Side-chain preferences of a nanobody modelled against a YdhG-like protein

The surface that the nanobody covers on its target, a YdhG-like domain-containing protein from Geodermatophilaceae, is formed by strands together with neighbouring loops and helical segments. It combines aromatic and aliphatic side chains with polar and charged ones, including several arginines. All structures and binding effects described here are computed predictions, not measurements.

Target sequence: MPTDPEADDLLSEHPEAVAATAQRLRTVLLEAHPQLEERVRRGWHSINYRDPVAGFVCAIFPTADRVQLVFEHGARLPDPEGRLSGTGKQVRTLDLTTPEEVDAAVVATFLDHAVELGAALRSR

Starting nanobody: QLQLVESGGGLVQAGGSLRLSCTASGSADLMGWFRQGPGKEREFVAYIALWVGTTYYADSVKGRFTISRDNAKNTLYLQMNSLKSEDTAVYYCAADILSLDWKDVWGKGTRVTVSS

Folding the sequences together gives this model.
């Protein structure tokens, strides 16, 4: 059972557009990688995703006006079209404001790379 | 090991202001403030996502509290204005490193008492 029933409650605390975008993103992530374990972190207002081999893969952070799909080592992910945001050393995000902005193929590609990277990092 | 040290708590009159500080010994992805009032469970106050500086606040403190970070000092702040008696609590600094299997790091807390 990969989904966390607390996610609906968490998302209900945010504007309807933000909640709908996050729900679309949850669907896309789990359809692309059904092995991911979903866990809500109520304290940090996030929905985190783990792979059995790679460990942490990504997290959904709903905010007041958008959803951020967060990759902790996002700077190392291939991003030839410049879709990820962030200027720090490691963390990058895909920022989304509507469900229509959630491109399943784009998300799945970042997810593929994030799982591969996490597996490689944990094997060291 | 990441360590968090809070300071700045004290006694303040309702309507007053106080600034809490939290110095971190290392890097984290998220930092935030939580609080535990008398007879209550620990509750979220505010966080800052260090990757872009995005902030999020509990409804009960919006417009009155401001979270911020001084990167040079590796210090997190909570500016608390227009304080109310219900803000009385022990305030805890917390931090998270996403890849460390979601184990949060917590400070020991600093006590804030708001008198009428």
């Amino acid at each position: 059972m990969p989904t966390d029933p607390e996610a609906d409650d968490l998302l209900s605390e945010h504007p309807e557009a933000v909640a709908a975008t996050a729900q679309r993103l949850r669907t896309v992530l789990l359809e692309a990688h059904p092995q991911l374990e979903e866990r809500v972190r109520r304290g940090w207002h996030s929905i985190n995703y783990r792979d059995p081999v790679a460990g942490f893969v990504c997290a959904i952070f709903p905010t007041a006006d958008r959803v951020q799909l967060v990759f902790e080592h996002g700077a190392r992910l291939p991003d030839p079209e410049g879709r990820l945001s962030g200027t720090g050393k490691q963390v990058r995000t895909l920022d989304l404001t509507t469900p229509e902005e959630v491109d399943a193929a784009v998300v799945a590609t970042f997810l593929d790379h994030a799982v591969e990277l996490g597996a490689a990092l944990r094997s060291r | 090991q990441l360590q968090l040290v809070e300071s700045g708590g004290g006694l303040v009159q309702a309507g007053g202001s106080l600034r809490l500080s939290c110095t971190a010994s290392g890097s984290a992805d998220l930092m935030g403030w939580f609080r535990q009032g008398p007879g209550k469970e620990r509750e979220f106050v505010a966080y800052i996502a260090l990757w872009v500086g995005t902030t999020y606040y509990a409804d009960s403190v919006k417009g009155r509290f401001t979270i911020s970070r001084d990167n040079a000092k590796n210090t997190l702040y909570l500016q608390m204005n227009s304080l109310k008696s219900e803000d009385t609590a022990v305030y805890y600094c917390a931090a998270d490193i996403l890849s460390l299997d979601w184990k949060d790091v917590w400070g020991k807390g600093t006590r804030v008492t708001v008198s009428s």

Residues are numbered sequentially along each chain, without an antibody numbering scheme. In the starting model, the binder's Leu30 and Tyr47 rest against target Trp44 and Phe61, its Trp51 covers target Phe61, Val70, Val91 and Thr93, and its Asp96 and Asp104 form salt bridges with target Arg41. Each trial modifies the best design so far, called the current lead, and is compared with it.

Trial 1. Variant L30Y behaves in prediction as a severely compromised binder. The binder's Leu30 fits against target Trp44 and Phe61, whereas the tyrosine variant cannot be placed reliably on the target. A larger, rigid ring may not fit beside these aromatic residues. The starting design remains the current lead.

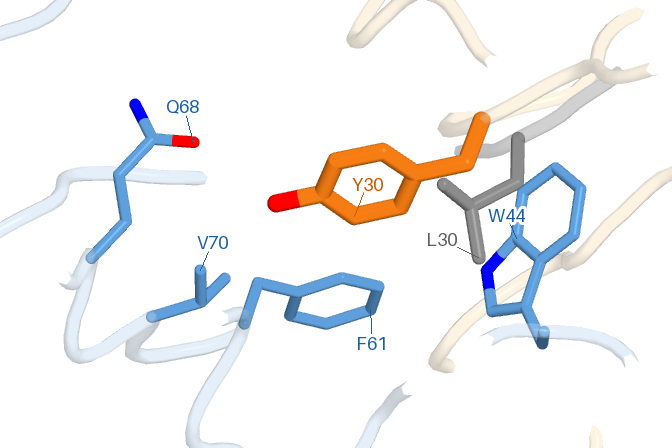
L30Y, with the old side chain in gray, the new one in orange, and target Trp44, Phe61, Gln68 and Val70 in blue. Here and below, any dashes link polar atoms that lie close in one sampled model; some don't hold up in repeat predictions, and the text doesn't count them.

Trial 2. Introducing G32K/Y47F/A95L/L98N gives a large decline in predicted binding. In the current lead, Gly32 and Ala95 graze target Trp44, Tyr47 meets target Trp44 and Phe61, and Leu98 lies against target Phe56, Phe61 and Glu72. The variant has no dependable bound model and is dropped. Crowding near the tryptophan and loss of hydrophobic packing are both plausible, but no single mutation can be blamed.

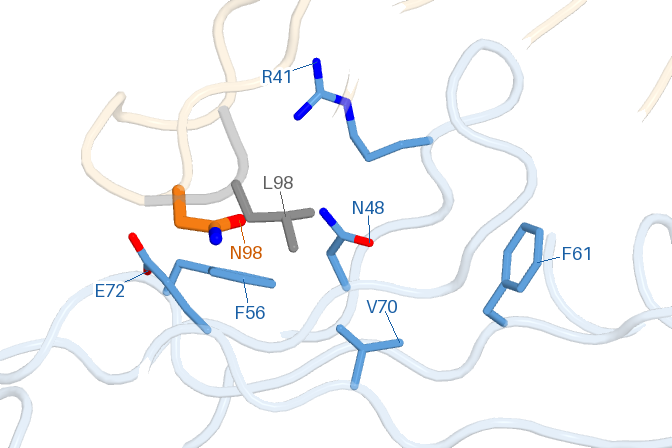
L98N, shown with target residues including Phe56, Phe61 and Glu72.

Trial 3. The W102E variant is predicted to associate with the target more readily than the current lead. The binder's Trp102 lies against target Arg39, Arg41 and Arg50, and the glutamate replaces this packing with a salt bridge to Arg39. A negative charge probably suits this basic patch better. Binder Asp101 also gains contact with target Arg41, while binder Asp29 stops packing against target Glu72. W102E is carried forward.

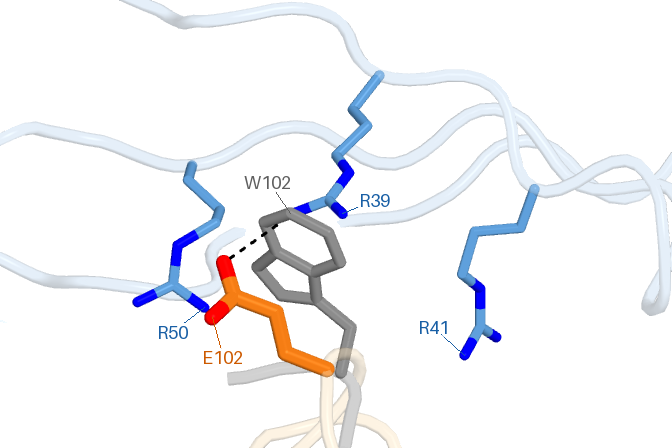
W102E beside target Arg39, Arg41 and Arg50.

Trial 4. Variant I97K is modelled as a binder roughly equivalent to the current lead. The binder's Ile97 only brushes target Glu72, and the lysine finds no lasting partner, which suggests a peripheral position. A hydrogen bond from binder Trp51 to target Gln68 disappears at no evident cost. Isoleucine is retained.

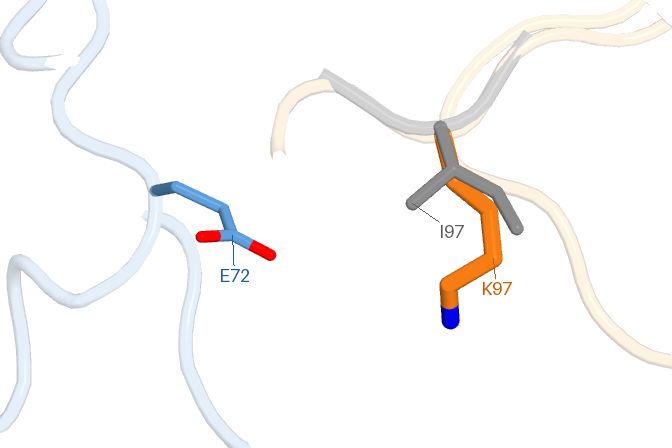
I97K, shown with target Glu72.

Trial 5. Introducing A95I produces no appreciable shift in predicted binding. Either side chain makes only glancing contact with target Trp44, so the extra bulk appears to add little. The binder's Thr54 loses contact with target Thr63, as does its Asp101 with target Arg41 and Asn48. The mutation is not adopted.

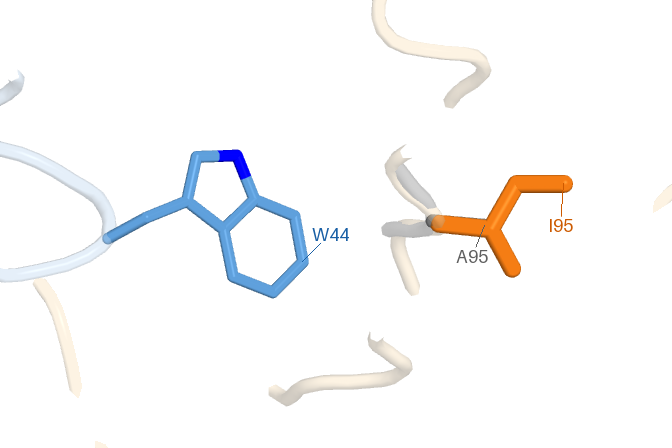
A95I, shown with target Trp44.

Trial 6. The D29H/M31Y/G32F/Y47E variant is expected to associate far less readily than the current lead. Before mutation, the binder's Asp29 sits near the similarly charged target Glu72, its Met31 and Gly32 skim target Trp44, and its Tyr47 covers target Trp44 and Phe61. No trustworthy complex emerges afterwards, and the set is discarded. Added bulk and charge beside the aromatic patch could be responsible, although the effects cannot be separated.

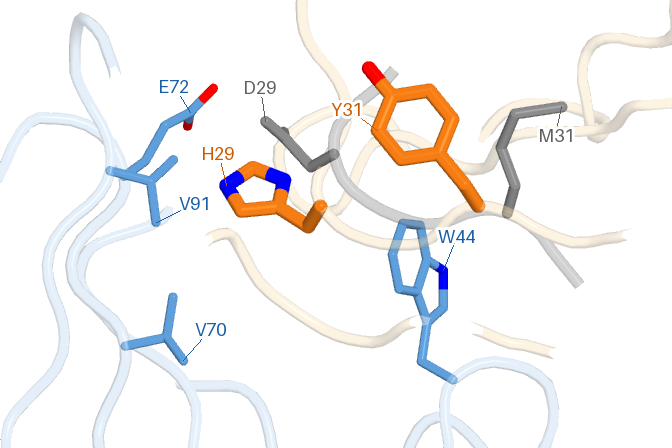
D29H and M31Y with target Trp44, Val70, Glu72 and Val91.

Trial 7. Variant Y47L behaves in the model as an improved binder. Leucine keeps the tyrosine's contact with target Trp44 but gives up target Phe61, which the binder's Ala49 and Thr54 now reach. The smaller side chain may let its neighbours settle differently. Other contacts are lost, including that of binder Trp51 with target Thr93, so the explanation is incomplete. Y47L joins W102E in the current lead.

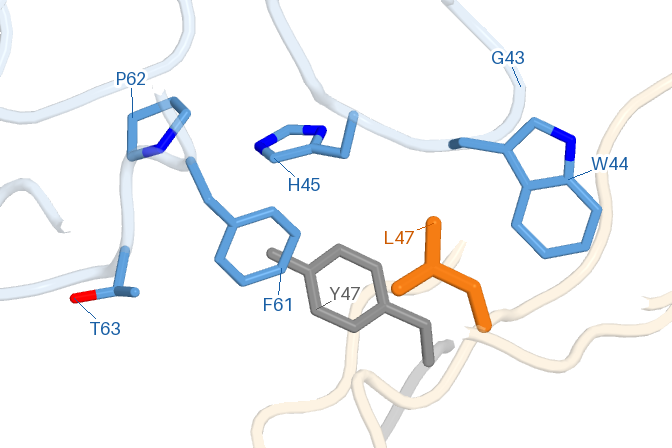
Y47L among target residues including Trp44, His45 and Phe61.

Trial 8. Introducing Y56T brings a decline in predicted binding. The binder's Tyr56 lies against target His45 and Phe61 and hydrogen-bonds to the backbone of target Pro62 and Thr63, whereas threonine scarcely reaches His45. Threonine also has a hydroxyl but is presumably too short to use it here. New contacts from binder Phe44 and Leu47 to target His45 do not compensate, and tyrosine stays.

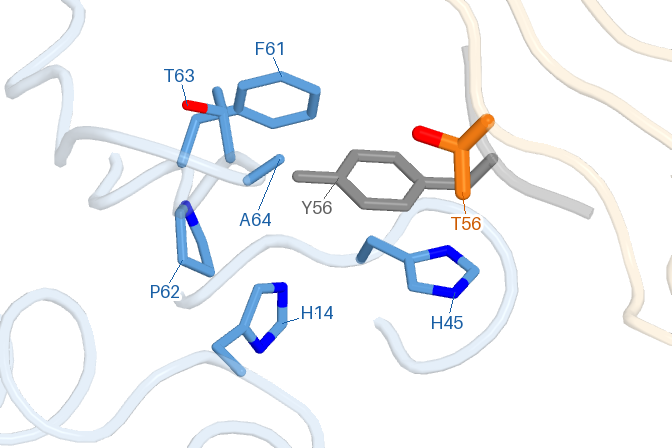
Y56T with target residues including His45, Phe61, Pro62 and Thr63.

Trial 9. The D96E variant is predicted to associate about as readily as the current lead. Both acids pair with target Arg41 and rest on target Trp44. The longer glutamate adds hydrogen bonds to target Trp44 and Asn48, while binder Leu30 loses contact with target Phe61. These changes may offset each other, and aspartate is kept.

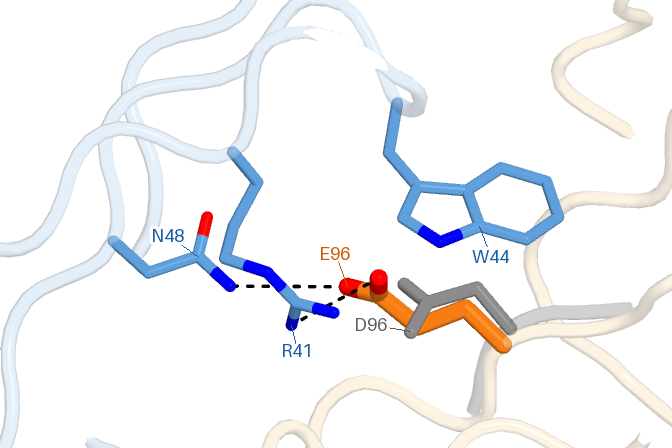
D96E beside target Arg41, Trp44 and Asn48.

Trial 10. Variant L47Y/V52D/D96N/S99G is computed to be an improved binder. The restored Tyr47 again reaches target Phe61 as well as Trp44. Where binder Val52 only grazes target Gln68, Asp52 hydrogen-bonds to it and forms a salt bridge with target Arg66, despite lying near target Asp95. Binder Thr54 also gains a hydrogen bond to that arginine. The binder's Asn96 stays on target Trp44 without the salt bridge to target Arg41, and its Gly99 keeps only the backbone hydrogen bond to target Glu72. The new polar network may account for the gain, but no mutation is isolated, and all four are carried forward.

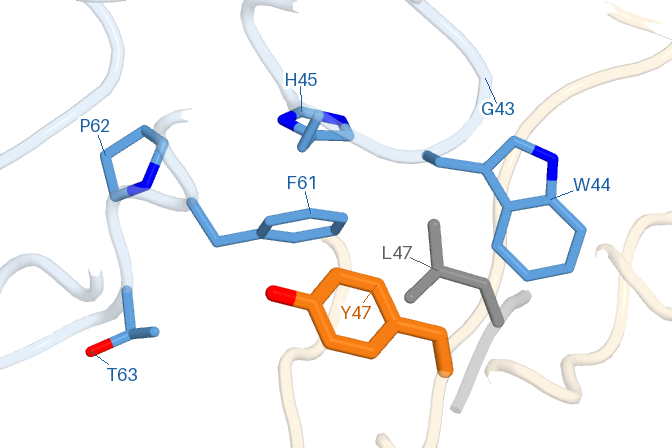
L47Y among target residues including Trp44, His45 and Phe61.

Trial 11. Introducing D29E/G32S/D52E/T54N causes a steep decline in predicted binding. The binder's Glu29 still faces the like charge of target Glu72, and its Ser32 presses on target Trp44, which glycine only skims. Binder Glu52 and Asn54 both hydrogen-bond to target Gln68, and Asn54 meets target Phe61, but neither retains its predecessor's link to target Arg66. That loss, or crowding at the tryptophan, may be the cause. The current lead stands.

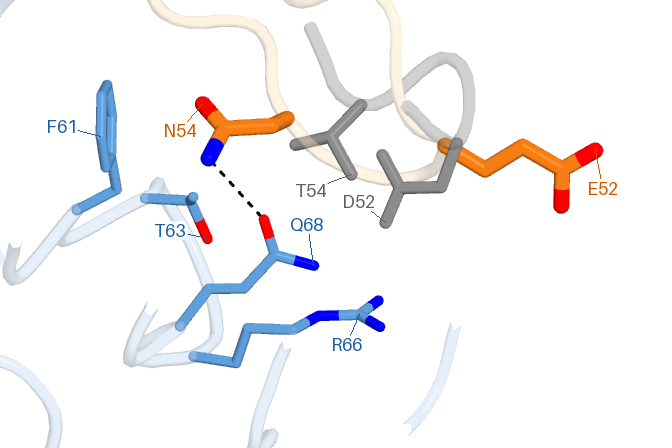
T54N and D52E with target Phe61, Thr63, Arg66 and Gln68.

Trial 12. The D101W variant is expected to associate about as readily as the current lead. The binder's Asp101 forms a salt bridge with target Arg50. Tryptophan instead spreads over target Arg39, Asn48, Tyr49, Arg50 and Phe56, with a backbone hydrogen bond to target Arg41. The broader contact may merely repay the lost charge pair, and the mutation is not kept.

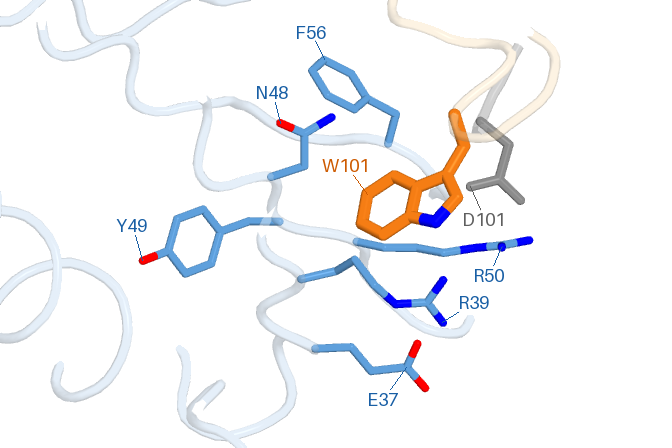
D101W with target residues including Arg39, Asn48, Arg50 and Phe56.

Trial 13. Variant W51L behaves in prediction as a greatly compromised binder. Leucine retains target Val91 and Thr93 and reaches target Gly86, but loses the tryptophan's packing against target Phe61 and Val70 and its hydrogen bond to target Gln68. Binder Tyr47 also parts from target Phe61, and binder Leu98 from target Glu72. The broad indole ring apparently spans a surface that leucine cannot, and it is retained.

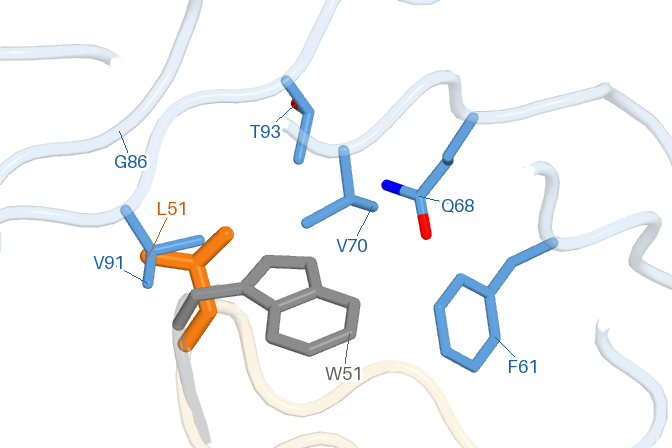
W51L with target Phe61, Gln68, Val70, Gly86, Val91 and Thr93.

Trial 14. Introducing D52K/T54S/Y56L/D101G lowers predicted binding. The binder's Lys52 pairs with target Asp95 in place of Arg66, and its Ser54 lacks threonine's hydrogen bond to that arginine. Binder Leu56 still meets target His14 and His45, but loses the hydrogen bond to His14 and the contact with target Thr63. Binder Gly101 trades the salt bridge with target Arg50 for a backbone hydrogen bond to target Arg41. These polar losses may accumulate, and the set is not adopted.

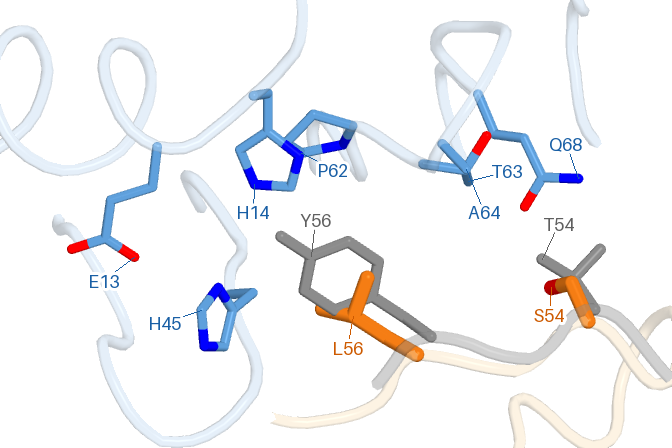
Y56L and T54S with target residues including His14, His45, Thr63 and Gln68.

Trial 15. The G99S variant is modelled to associate about as readily as the current lead. Serine preserves the backbone hydrogen bond to target Glu72 and adds one through its side chain, while binder Asp29 and Leu98 gain contacts with the same glutamate. Such bonds may offer little over those made with water, which suggests that S99G contributes little in trial 10. Glycine remains.

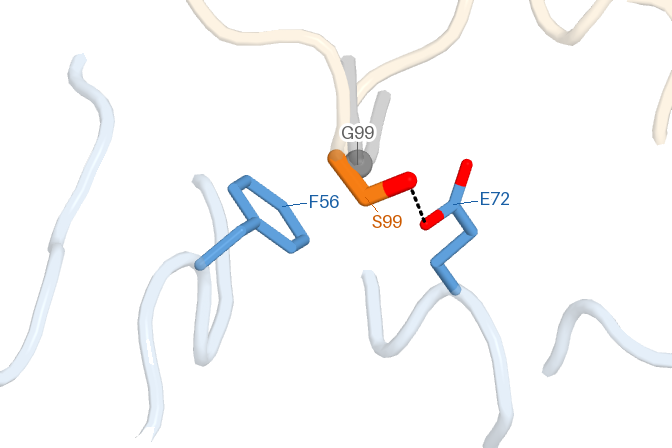
G99S beside target Phe56 and Glu72.

Trial 16. Variant D29L/M31D/T54N/D101G is predicted to be a much poorer binder. The binder's Leu29 replaces a like-charge encounter with packing against target Glu72 and Val91, and its Asp31, like methionine, hardly meets target Trp44. Binder Asn54 loses the hydrogen bond to target Arg66, and binder Gly101 the salt bridge with target Arg50. Those losses may contribute, although the contacts do not single out a cause. The variant is set aside.

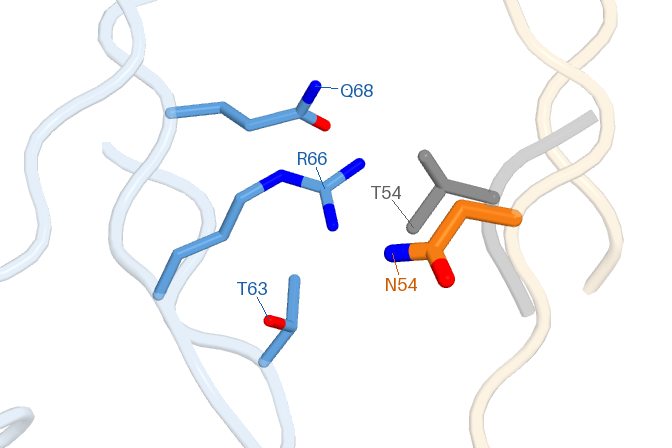
T54N with target Thr63, Arg66 and Gln68.

The best design overall is that of trial 10. It differs from the start by V52D/D96N/S99G/W102E and is predicted to bind far better, with a confidently modelled interface.

Final nanobody: QLQLVESGGGLVQAGGSLRLSCTASGSADLMGWFRQGPGKEREFVAYIALWDGTTYYADSVKGRFTISRDNAKNTLYLQMNSLKSEDTAVYYCAANILGLDEKDVWGKGTRVTVSS

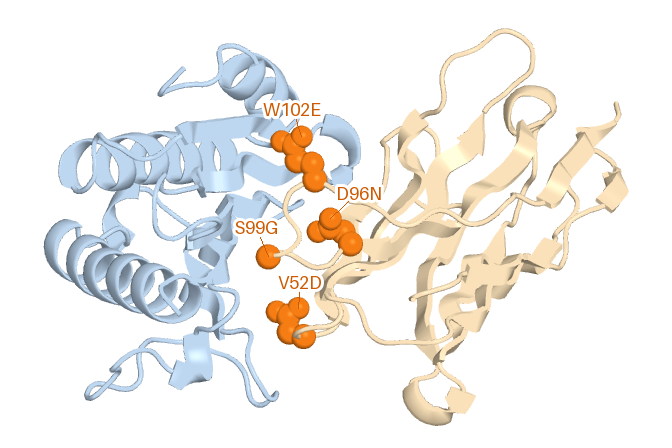
The final complex, with the target in pale blue, the binder in pale orange, and side chains that differ from the start as orange spheres.

The predictions favour a binder that covers target Trp44 and Phe61 with well-fitted hydrophobic side chains. Single mutations give the clearest support to the binder's Leu30 and Trp51, and to its Tyr56, which reaches target His14, His45 and Thr63. Binder Phe34 and Leu98 extend the hydrophobic contact, and position 47 accepts leucine or tyrosine.

Around this core, the predictions favour acidic and polar groups facing the target's arginines: binder Asp52 and Thr54 at target Arg66, and binder Asp104 at target Arg41, although none of these is tested alone. Glutamate is preferred to tryptophan at binder position 102, even though its salt bridge is not among the final model's contacts. The single substitutions tried at binder positions 95, 96, 97, 99 and 101 make little difference, even where they add contacts. The models argue against tyrosine at binder position 30 and smaller side chains at 51 and 56. Less certainly, since the evidence comes from combined mutations, they also argue against enlarging binder Gly32 or giving up the links to target Arg66.